# A Nanobody on the Helical Face of uL29

Let me open with the surface our binder covered: two helical stretches of a small protein and the loop between them. Greasy and aromatic side chains sat there among charged ones, many of them lysines. The target was the large ribosomal subunit protein uL29 from an unclassified member of Candidatus Peregrinibacteria, possibly just one domain of it. The binder was a nanobody.

Every structure here, and every verdict on binding, was computed; nothing was measured at the bench.

Target sequence: MKTLEELKKTDPKKLQDELRLAEKDLFKYAYDVKNGQSKNTHQIRNYKKYIARIKTTINNSQRHEV

Starting nanobody: QVQLVESGGGLVQAGGSLRLSCAASGITSSDVIMGWYRQAPGKERELVAGILWDSGRTYYADSVKGRFTISRDNAKNTVYLQMNSLKPEDTAVYYCAALDLGGNLRQYWGQGTQVTVSS

Predicted structure:
């Protein structure tokens, strides 16, 4: 996962790629827990928060550009 | 109260197509994975396809990639599974599922719809 400062410095196109990868990881963690292959629900919450940060960073980037 | 209602199952010949629908009600958040599972007799229930409700990002099991397509209609709160090039091994009860990502990770199930693919 990237830090908030790293996300703010990340190119908007690469932020979209990071979002896509984070959403795929969210699928993986959610289904691994529900399929009984993992008990680690912390990663689901972590990736939900991370996805929200990425989306906020994308939106702030778009609002501040000329 | 969350309710999921599947439709569109039936009997079809190998190589044929079916489209499943899942009408969802009682879901109050877009923080949800909608999906389809299937269970053949004597086998465990397996994930077939999923979609993140808010972004539309999709996931497919390897066994159905290129043949099945999951989609959504946000205005109707409905998820679809287009099943093409059906094989006898696709025969199963297909379940619509909603996984609430809002902190309790509760999964809701429909009652299932039978899909039978004859050779």
């Amino acid at each position: 996962m990237k830090t908030l400062e790293e996300l703010k410095k990340t190119d908007p196109k690469k932020l979209q790629d990071e979002l896509r990868l984070a959403e795929k990881d969210l699928f993986k963690y959610a289904y691994d827990v529900k399929n009984g292959q993992s008990k680690n629900t912390h990663q689901i919450r972590n990736y939900k928060k991370y996805i929200a940060r990425i989306k906020t960073t994308i939106n702030n980037s778009q609002r501040h550009e000329v | 109260q969350v309710q999921l209602v599947e439709s569109g199952g039936g009997l079809v010949q190998a190589g044929g197509s079916l489209r499943l629908s899942c009408a969802a009600s009682g879901i109050t958040s877009s923080d949800v994975i909608m999906g389809w599972y299937r269970q053949a007799p004597g086998k465990e229930r397996e994930l077939v396809a999923g979609i993140l409700w808010d972004s539309g990002r999709t996931y497919y099991a390897d066994s159905v990639k290129g043949r099945f397509t999951i989609s959504r209609d946000n205005a109707k709160n409905t998820v679809y599974l287009q099943m093409n090039s059906l094989k006898p091994e696709d025969t199963a009860v297909y379940y619509c599922a909603a996984l609430d990502l809002g902190g309790n990770l509760r999964q809701y199930w429909g009652q299932g719809t039978q899909v039978t693919v004859s050779s």

Residues are numbered sequentially along each chain. At the start, the binder's Ile33, Leu52, Arg57 and Tyr59 all packed against the target's Phe27. Arg57 also formed a salt bridge with target Glu23, and the binder's Asp31 formed one with target Lys48. From CDR3, Leu99, Leu101 and Leu105 reached the loop and the second helix. That design was our first parent.

## 1. L52E and G102R

The first candidate carried two mutations. In the parent, the binder's Leu52 packed on target Glu23 and Phe27, while Gly102 only brushed Lys48. Summary for L52E with G102R: a predicted setback, so the parent stayed. The model gave no trustworthy placement for either new residue. A likely factor was Glu52, which put a charge where a greasy side chain had met Phe27.

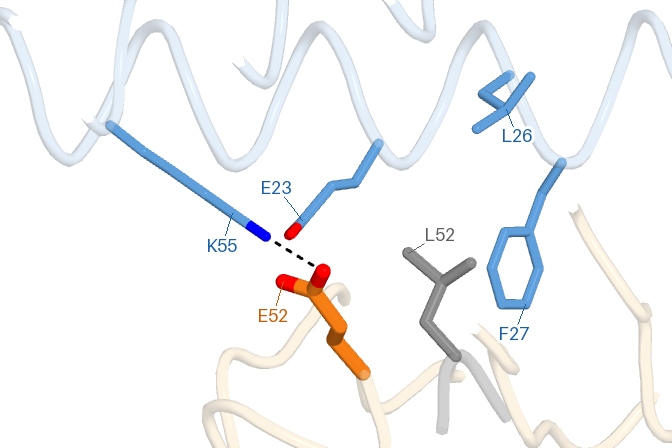
Close-up of L52E, with the old side chain in gray, the new one in orange and target residues Glu23, Leu26, Phe27 and Lys55 in blue. Dashes in these pictures mark polar contacts in a single prediction; the discussion ignores those that don't recur across predictions.

## 2. I33P, T58N and L105W

Next came three mutations. Ile33 packed on target Phe27, and Thr58 grazed the same residue. Leu105 packed on Thr41 and Ile44, and its backbone hydrogen-bonded to Lys34. The binder with this trio was a weaker predicted hit than the parent, which we kept. The new contacts could not be modelled reliably, so nothing showed which of the three was to blame.

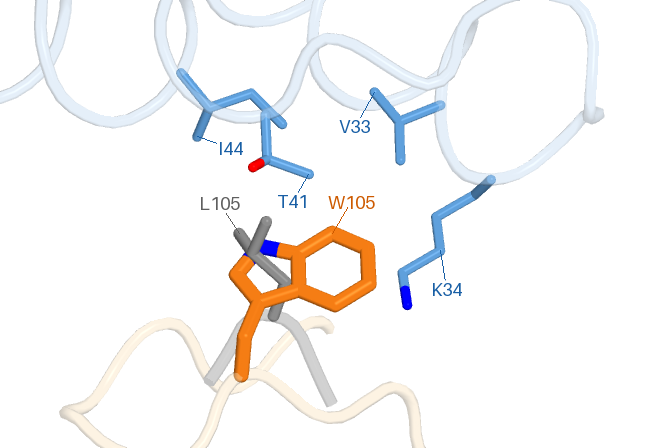
Close-up of L105W, the variant laid onto the earlier design's pose, with target residues Val33, Lys34, Thr41 and Ile44.

## 3. S55Y and Q107D

Here the binder's Ser55, which hydrogen-bonded to target Glu23, became tyrosine, and Gln107, which lightly touched Lys34, became aspartate. Basically, S55Y with Q107D pushed predicted binding downward, and the parent survived again. The interface model was too uncertain to read new contacts from. Tyrosine's bulk may have crowded a spot that had held a small serine.

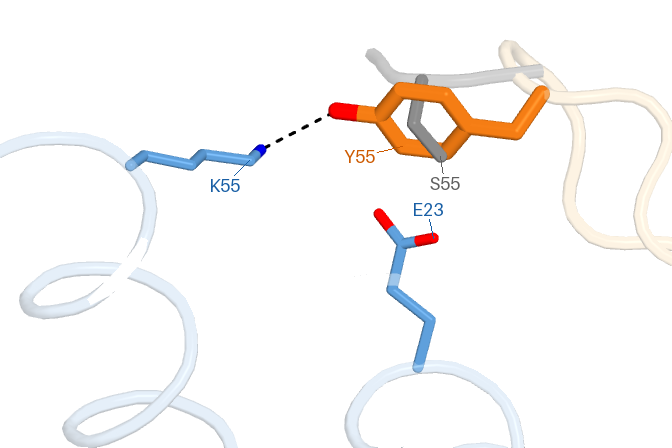
Close-up of S55Y, with target residues Glu23 and Lys55.

## 4. I33N, Y59H and L101N

Ile33 and Tyr59 both packed on target Phe27. Leu101 packed on Leu26 and Lys48, and its backbone hydrogen-bonded to Lys48. All three became more polar. Summary line: I33N, Y59H, L101N and binding to uL29; predicted direction, downward. The parent was unchanged. No dependable contacts emerged for the replacements, but polar Asn101 was probably a poor partner for the target's greasy Leu26.

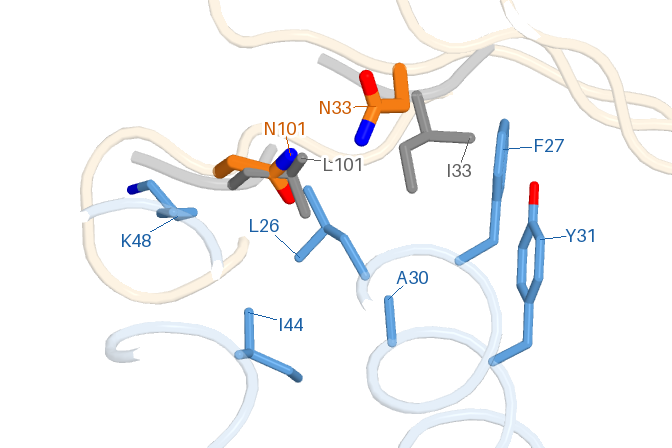
Close-up of L101N and I33N, the variant laid onto the earlier design's pose, with target residues Leu26, Phe27, Ala30, Tyr31, Ile44 and Lys48.

## 5. D31E, L52K and L99S

This candidate lengthened Asp31, the salt-bridge partner of target Lys48. It also swapped Leu52, packed on Glu23 and Phe27, for lysine, and Leu99, packed on Ala30 and Lys34, for serine. In the event of these three mutations, affinity for the target would probably decrease, so the parent held. The new side chains had no reliable pose. Position 52 had now been tried with either charge, and losing leucine's greasy contact with Phe27 would fit both results.

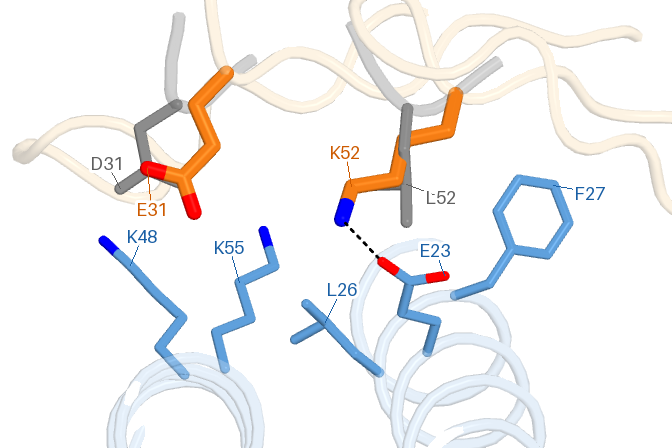
Close-up of L52K and D31E, with target residues Glu23, Leu26, Phe27, Lys48 and Lys55.

## 6. W53T, S55T and Q107E

Trp53 had no steady contact with the target. Ser55 hydrogen-bonded to Glu23, and Gln107 brushed Lys34. Summary for W53T, S55T and Q107E: a setback, by prediction, and the parent carried on. On paper, an acidic Glu107 near target Lys34 looked reasonable. The contacts were not modelled with enough confidence to explain the result.

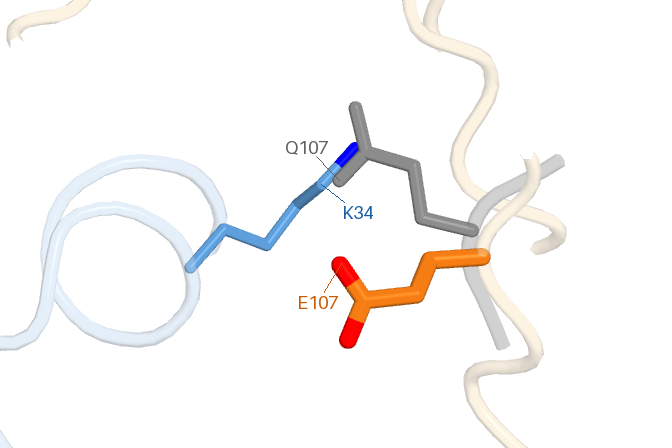
Close-up of Q107E, with target residue Lys34.

## 7. I33G, R57Y and L105Y

Three familiar contact points changed at once. Ile33 packed on target Phe27. Arg57 packed on Arg20, Glu23 and Phe27, with a salt bridge to Glu23. Leu105 packed on Thr41 and Ile44, with a backbone hydrogen bond to Lys34. The binder with I33G, R57Y and L105Y was a stronger predicted hit than the parent, so all three mutations were carried forward.

The pose shifted. Gly33 made a backbone hydrogen bond to target Tyr31, Tyr57 packed on Glu23, Lys24 and Phe27, and Tyr105 kept Thr41 and Ile44 while pairing backbone to backbone with Ser38. The two tyrosines probably suited this mixed greasy and polar surface, though the trio was never separated.

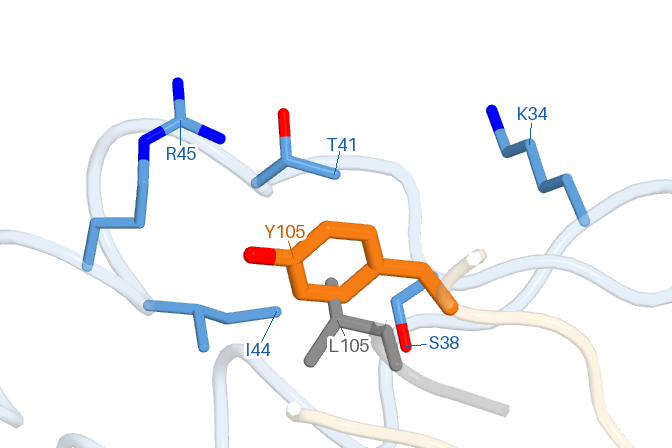
Close-up of L105Y, with target residues Lys34, Ser38, Thr41, Ile44 and Arg45.

## 8. G50W, L52Y and N104S

In the new parent, Gly50 barely reached target Phe27 and Tyr31, Leu52 packed on Leu26 and Phe27, and Asn104 made a backbone hydrogen bond to Gln37. Basically, G50W, L52Y and N104S pushed predicted binding sharply downward, and the parent stayed. The replacements could not be placed with confidence. Trp50 may simply have been too large where glycine had sat close to the target.

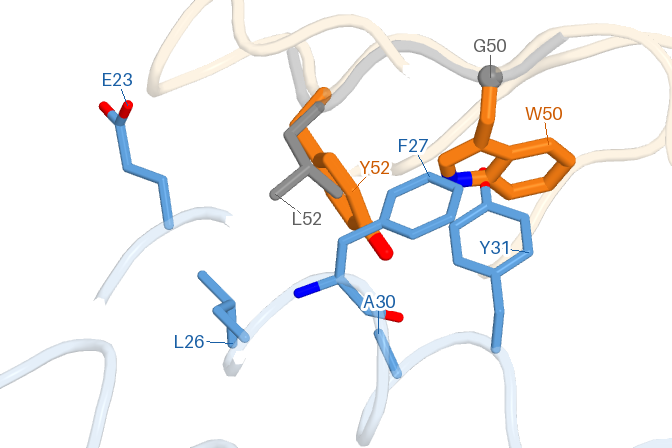
Close-up of L52Y and G50W, the variant laid onto the earlier design's pose, with target residues Glu23, Leu26, Phe27, Ala30 and Tyr31.

## 9. I51P and Y59F

Two CDR2 mutations followed. Ile51 had slight contact with target Phe27 and Tyr31, and Tyr59 packed on Phe27. Summary line: I51P, Y59F and binding to uL29; predicted direction, steeply downward. The parent was retained. No firm contacts could be assigned. Proline's rigidity may have disturbed the loop, but the pair was not tested apart.

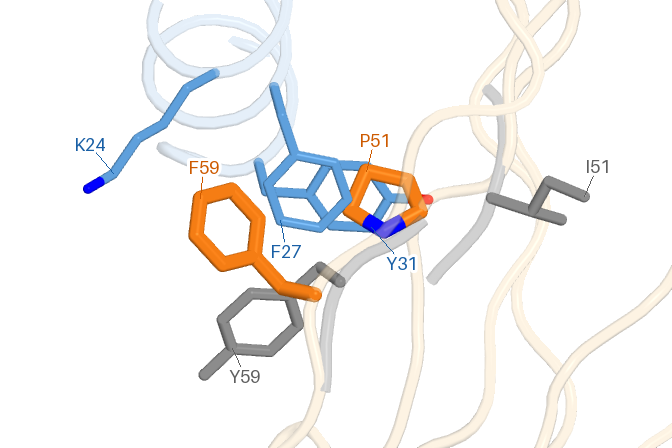
Close-up of I51P and Y59F, the variant laid onto the earlier design's pose, with target residues Lys24, Phe27 and Tyr31.

## 10. G33M, Y105N and Q107Y

Gly33 offered its backbone hydrogen bond to target Tyr31. Tyr105 packed on Thr41 and Ile44 and paired with the backbone of Ser38. Gln107 packed on Val33 and paired with the backbone of Gly36. In the event of G33M, Y105N and Q107Y, affinity would probably decrease greatly, so the parent remained. The modelled interface was not trustworthy in detail. Asn105, small and polar, was likely a thin substitute for tyrosine's packing surface.

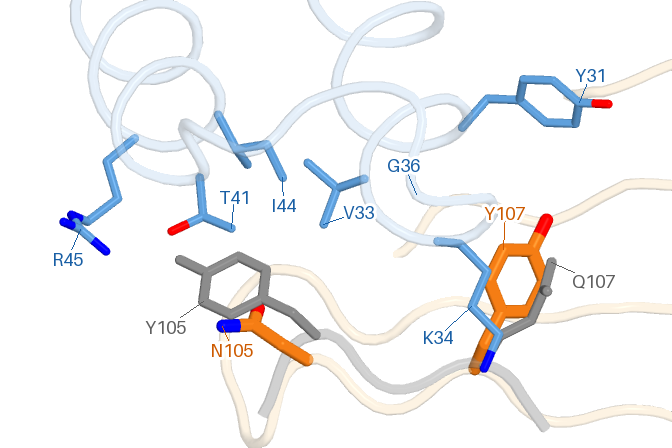
Close-up of Y105N and Q107Y, with target residues Tyr31, Val33, Lys34, Gly36, Thr41, Ile44 and Arg45.

## 11. D31A, Y57I and L101N

Asp31 held its salt bridge to target Lys48, and Tyr57 packed on Glu23, Lys24 and Phe27. Leu101 packed on Ala30, with a backbone hydrogen bond to Lys48. Summary for D31A, Y57I and L101N: a large predicted setback; the parent went on unchanged. New contacts stayed unresolved. Losing Asp31's negative charge opposite a lysine probably hurt, but three changes shared the result.

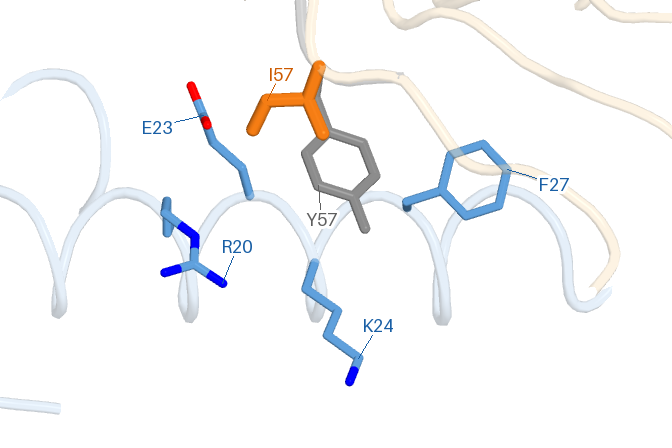
Close-up of Y57I, the variant laid onto the earlier design's pose, with target residues Arg20, Glu23, Lys24 and Phe27.

## 12. D54L and Y57N

Asp54 sat near target Lys55 with only faint contact, and Tyr57 packed on Glu23, Lys24 and Phe27. The binder with D54L and Y57N was a far weaker predicted hit than the parent, which we kept. Again, the model could not settle the new side chains. Asn57 lacked the aromatic ring that had rested on Phe27, a plausible part of the loss.

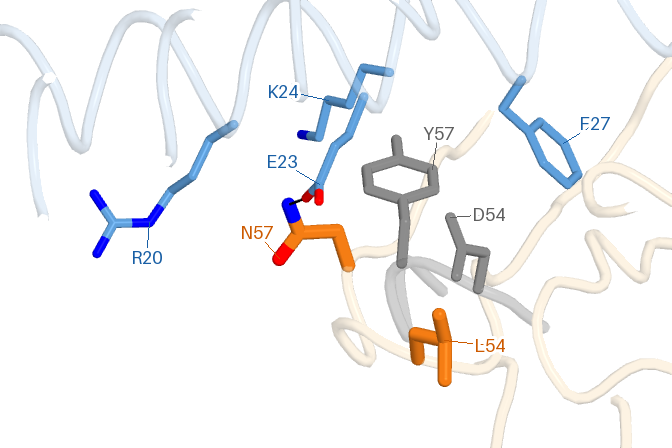
Close-up of Y57N and D54L, with target residues Arg20, Glu23, Lys24 and Phe27.

## 13. S55K, Y59V and L99R

Ser55 packed on target Glu23, Tyr59 on Phe27, and Leu99 on Ala30, Tyr31 and Val33. Basically, S55K, Y59V and L99R pushed predicted binding far downward, and the parent held. Their contacts could not be read reliably. Arg99 probably fitted badly, bringing charge to a mostly greasy patch.

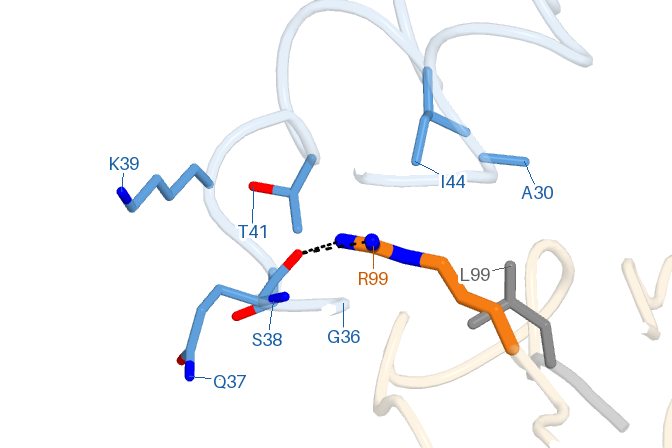
Close-up of L99R, with target residues Ala30, Gly36, Gln37, Ser38, Lys39, Thr41 and Ile44.

## 14. Y59Q and G102Y

Tyr59 still packed on target Phe27, and Gly102 still just grazed Lys48. Summary line: Y59Q, G102Y and binding to uL29; predicted direction, upward. Both mutations joined the parent.

Gln59 kept the Phe27 contact, and Tyr102 touched Lys48 as lightly as glycine had. Elsewhere, Ile51 gained a backbone hydrogen bond to Tyr31 and Leu101 packed on Ile44, while Gly33 lost its hydrogen bond to Tyr31. These modest shifts did not clearly explain the gain, or say which mutation brought it.

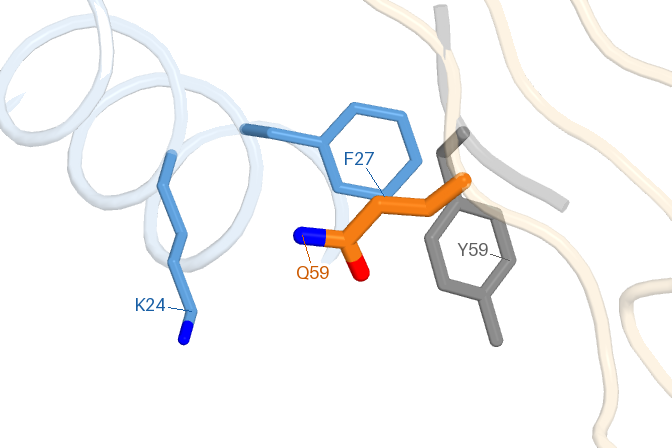
Close-up of Y59Q, with target residues Lys24 and Phe27.

## 15. Y102D and R106Y

Tyr102 barely met target Lys48, and Arg106 packed on Gln37. In the event of Y102D and R106Y, affinity would probably decrease, so the parent stayed. Yet Asp102 formed a salt bridge with Lys48, and Tyr106 packed on both Gly36 and Gln37. Ile51 lost its backbone hydrogen bond to Tyr31, which may have offset some of that, but the contacts did not settle the matter.

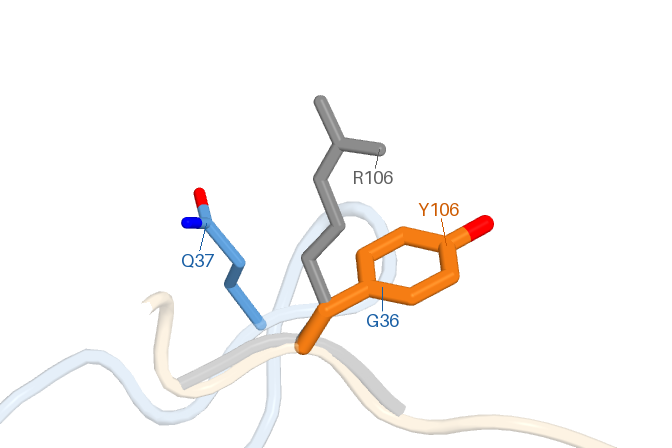
Close-up of R106Y, with target residues Gly36 and Gln37.

## 16. G33N and S55T

Gly33 now only skimmed target Tyr31, and Ser55 packed on Glu23. Summary for G33N with S55T: a large setback, as predicted, and the parent was kept. Asn33 packed on Tyr31, and Thr55 stayed on Glu23. However, Leu99 lost Tyr31 and Arg106 lost Gln37. The added bulk may have nudged the binder out of its better fit.

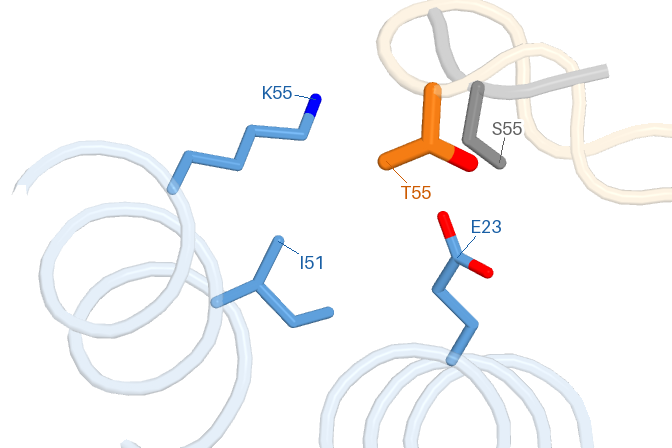
Close-up of S55T, with target residues Glu23, Ile51 and Lys55.

## 17. G50R and Y105F

Gly50 lightly touched target Phe27 and Tyr31. Tyr105 packed on Thr41 and Ile44 and paired with Ser38's backbone. The binder with G50R and Y105F was a much weaker predicted hit than the parent, which remained in place. Arg50 packed on Phe27 and Tyr31, and Phe105 on Val33, Thr41 and Ile44. But the Ser38 pairing vanished, as did Met34's backbone hydrogen bond to Tyr31 and Leu47's packing on Phe27 and Tyr31. Those losses probably outweighed the gains.

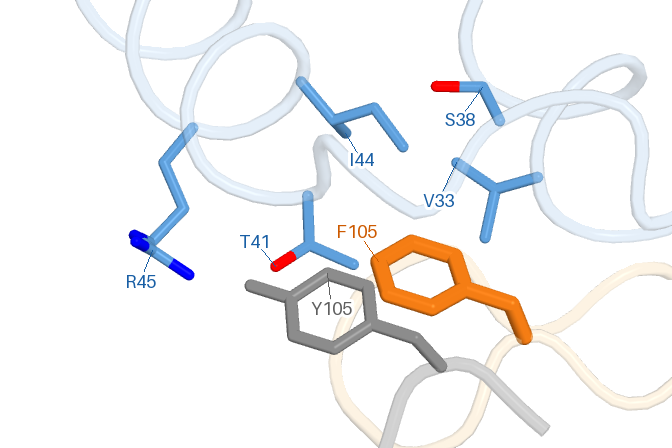
Close-up of Y105F, with target residues Val33, Ser38, Thr41, Ile44 and Arg45.

## 18. I51G, Y57L and Y105R

Ile51 made a backbone hydrogen bond to target Tyr31. Tyr57 packed on Glu23, Lys24 and Phe27, and Tyr105 on Thr41 and Ile44, with its Ser38 pairing. Basically, I51G, Y57L and Y105R pushed predicted binding far downward, leaving the parent in place. Gly51 and Arg105 kept their backbone links, but Leu57 held only Glu23, and Arg105 packed on Ser38 and Thr41 without Ile44. Less greasy and aromatic contact was the likeliest reason.

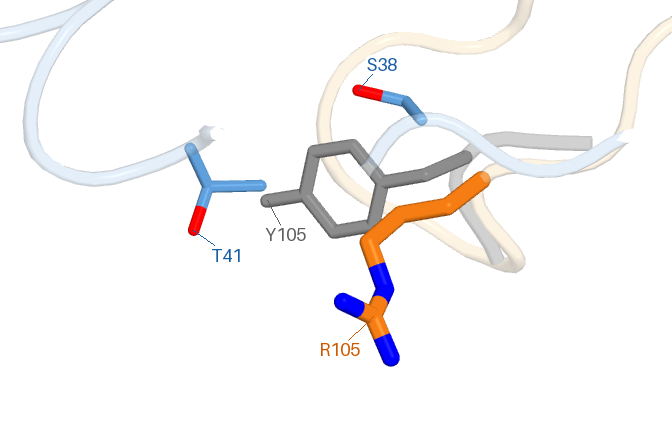
Close-up of Y105R, the old binder laid onto the new pose, with target residues Ser38 and Thr41.

## The design we ended with

The overall best was the candidate with Y59Q and G102Y, built on I33G, R57Y and L105Y. It was predicted to bind far better than the start, with moderate confidence in its modelled interface.

Final nanobody: QVQLVESGGGLVQAGGSLRLSCAASGITSSDVGMGWYRQAPGKERELVAGILWDSGYTQYADSVKGRFTISRDNAKNTVYLQMNSLKPEDTAVYYCAALDLYGNYRQYWGQGTQVTVSS

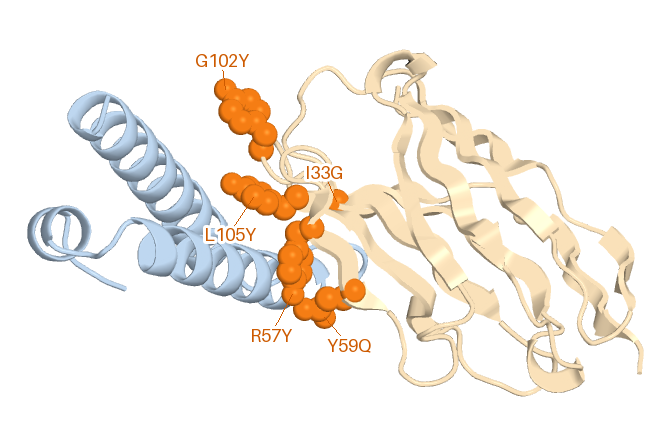
The whole final complex, with the target in pale blue, the binder in pale orange and the side chains that differ from the start as orange spheres.

## What this target wants from a binder

The predictions favored a greasy and aromatic core framed by selected polar contacts. Around target Phe27, they favored leucine at binder position 52 and tyrosine at 57. Charged or tyrosine replacements at 52 fared worse, as did isoleucine, asparagine and leucine at 57, though always alongside other mutations.

Toward the loop and second helix, tyrosine at 105 looked best, joining packing on Thr41 and Ile44 to backbone pairing with Ser38. Leucines at 99 and 101 belonged to the same picture; polar or charged substitutes there came only in losing combinations.

Small residues were favored at 33, 50 and 55: glycine, glycine and serine. Acidic Asp31 and Asp54 suited the target's Lys48 and Lys55. Still, extra acid was no sure gain: Asp102 made its salt bridge in a candidate that was predicted to be weaker.

Glutamine at 59 and tyrosine at 102 arrived together, so their separate value stayed open. For a next design, the predictions favor keeping the greasy contacts and the backbone links to the loop, and avoiding bulk at the small positions or charge against the greasy patch.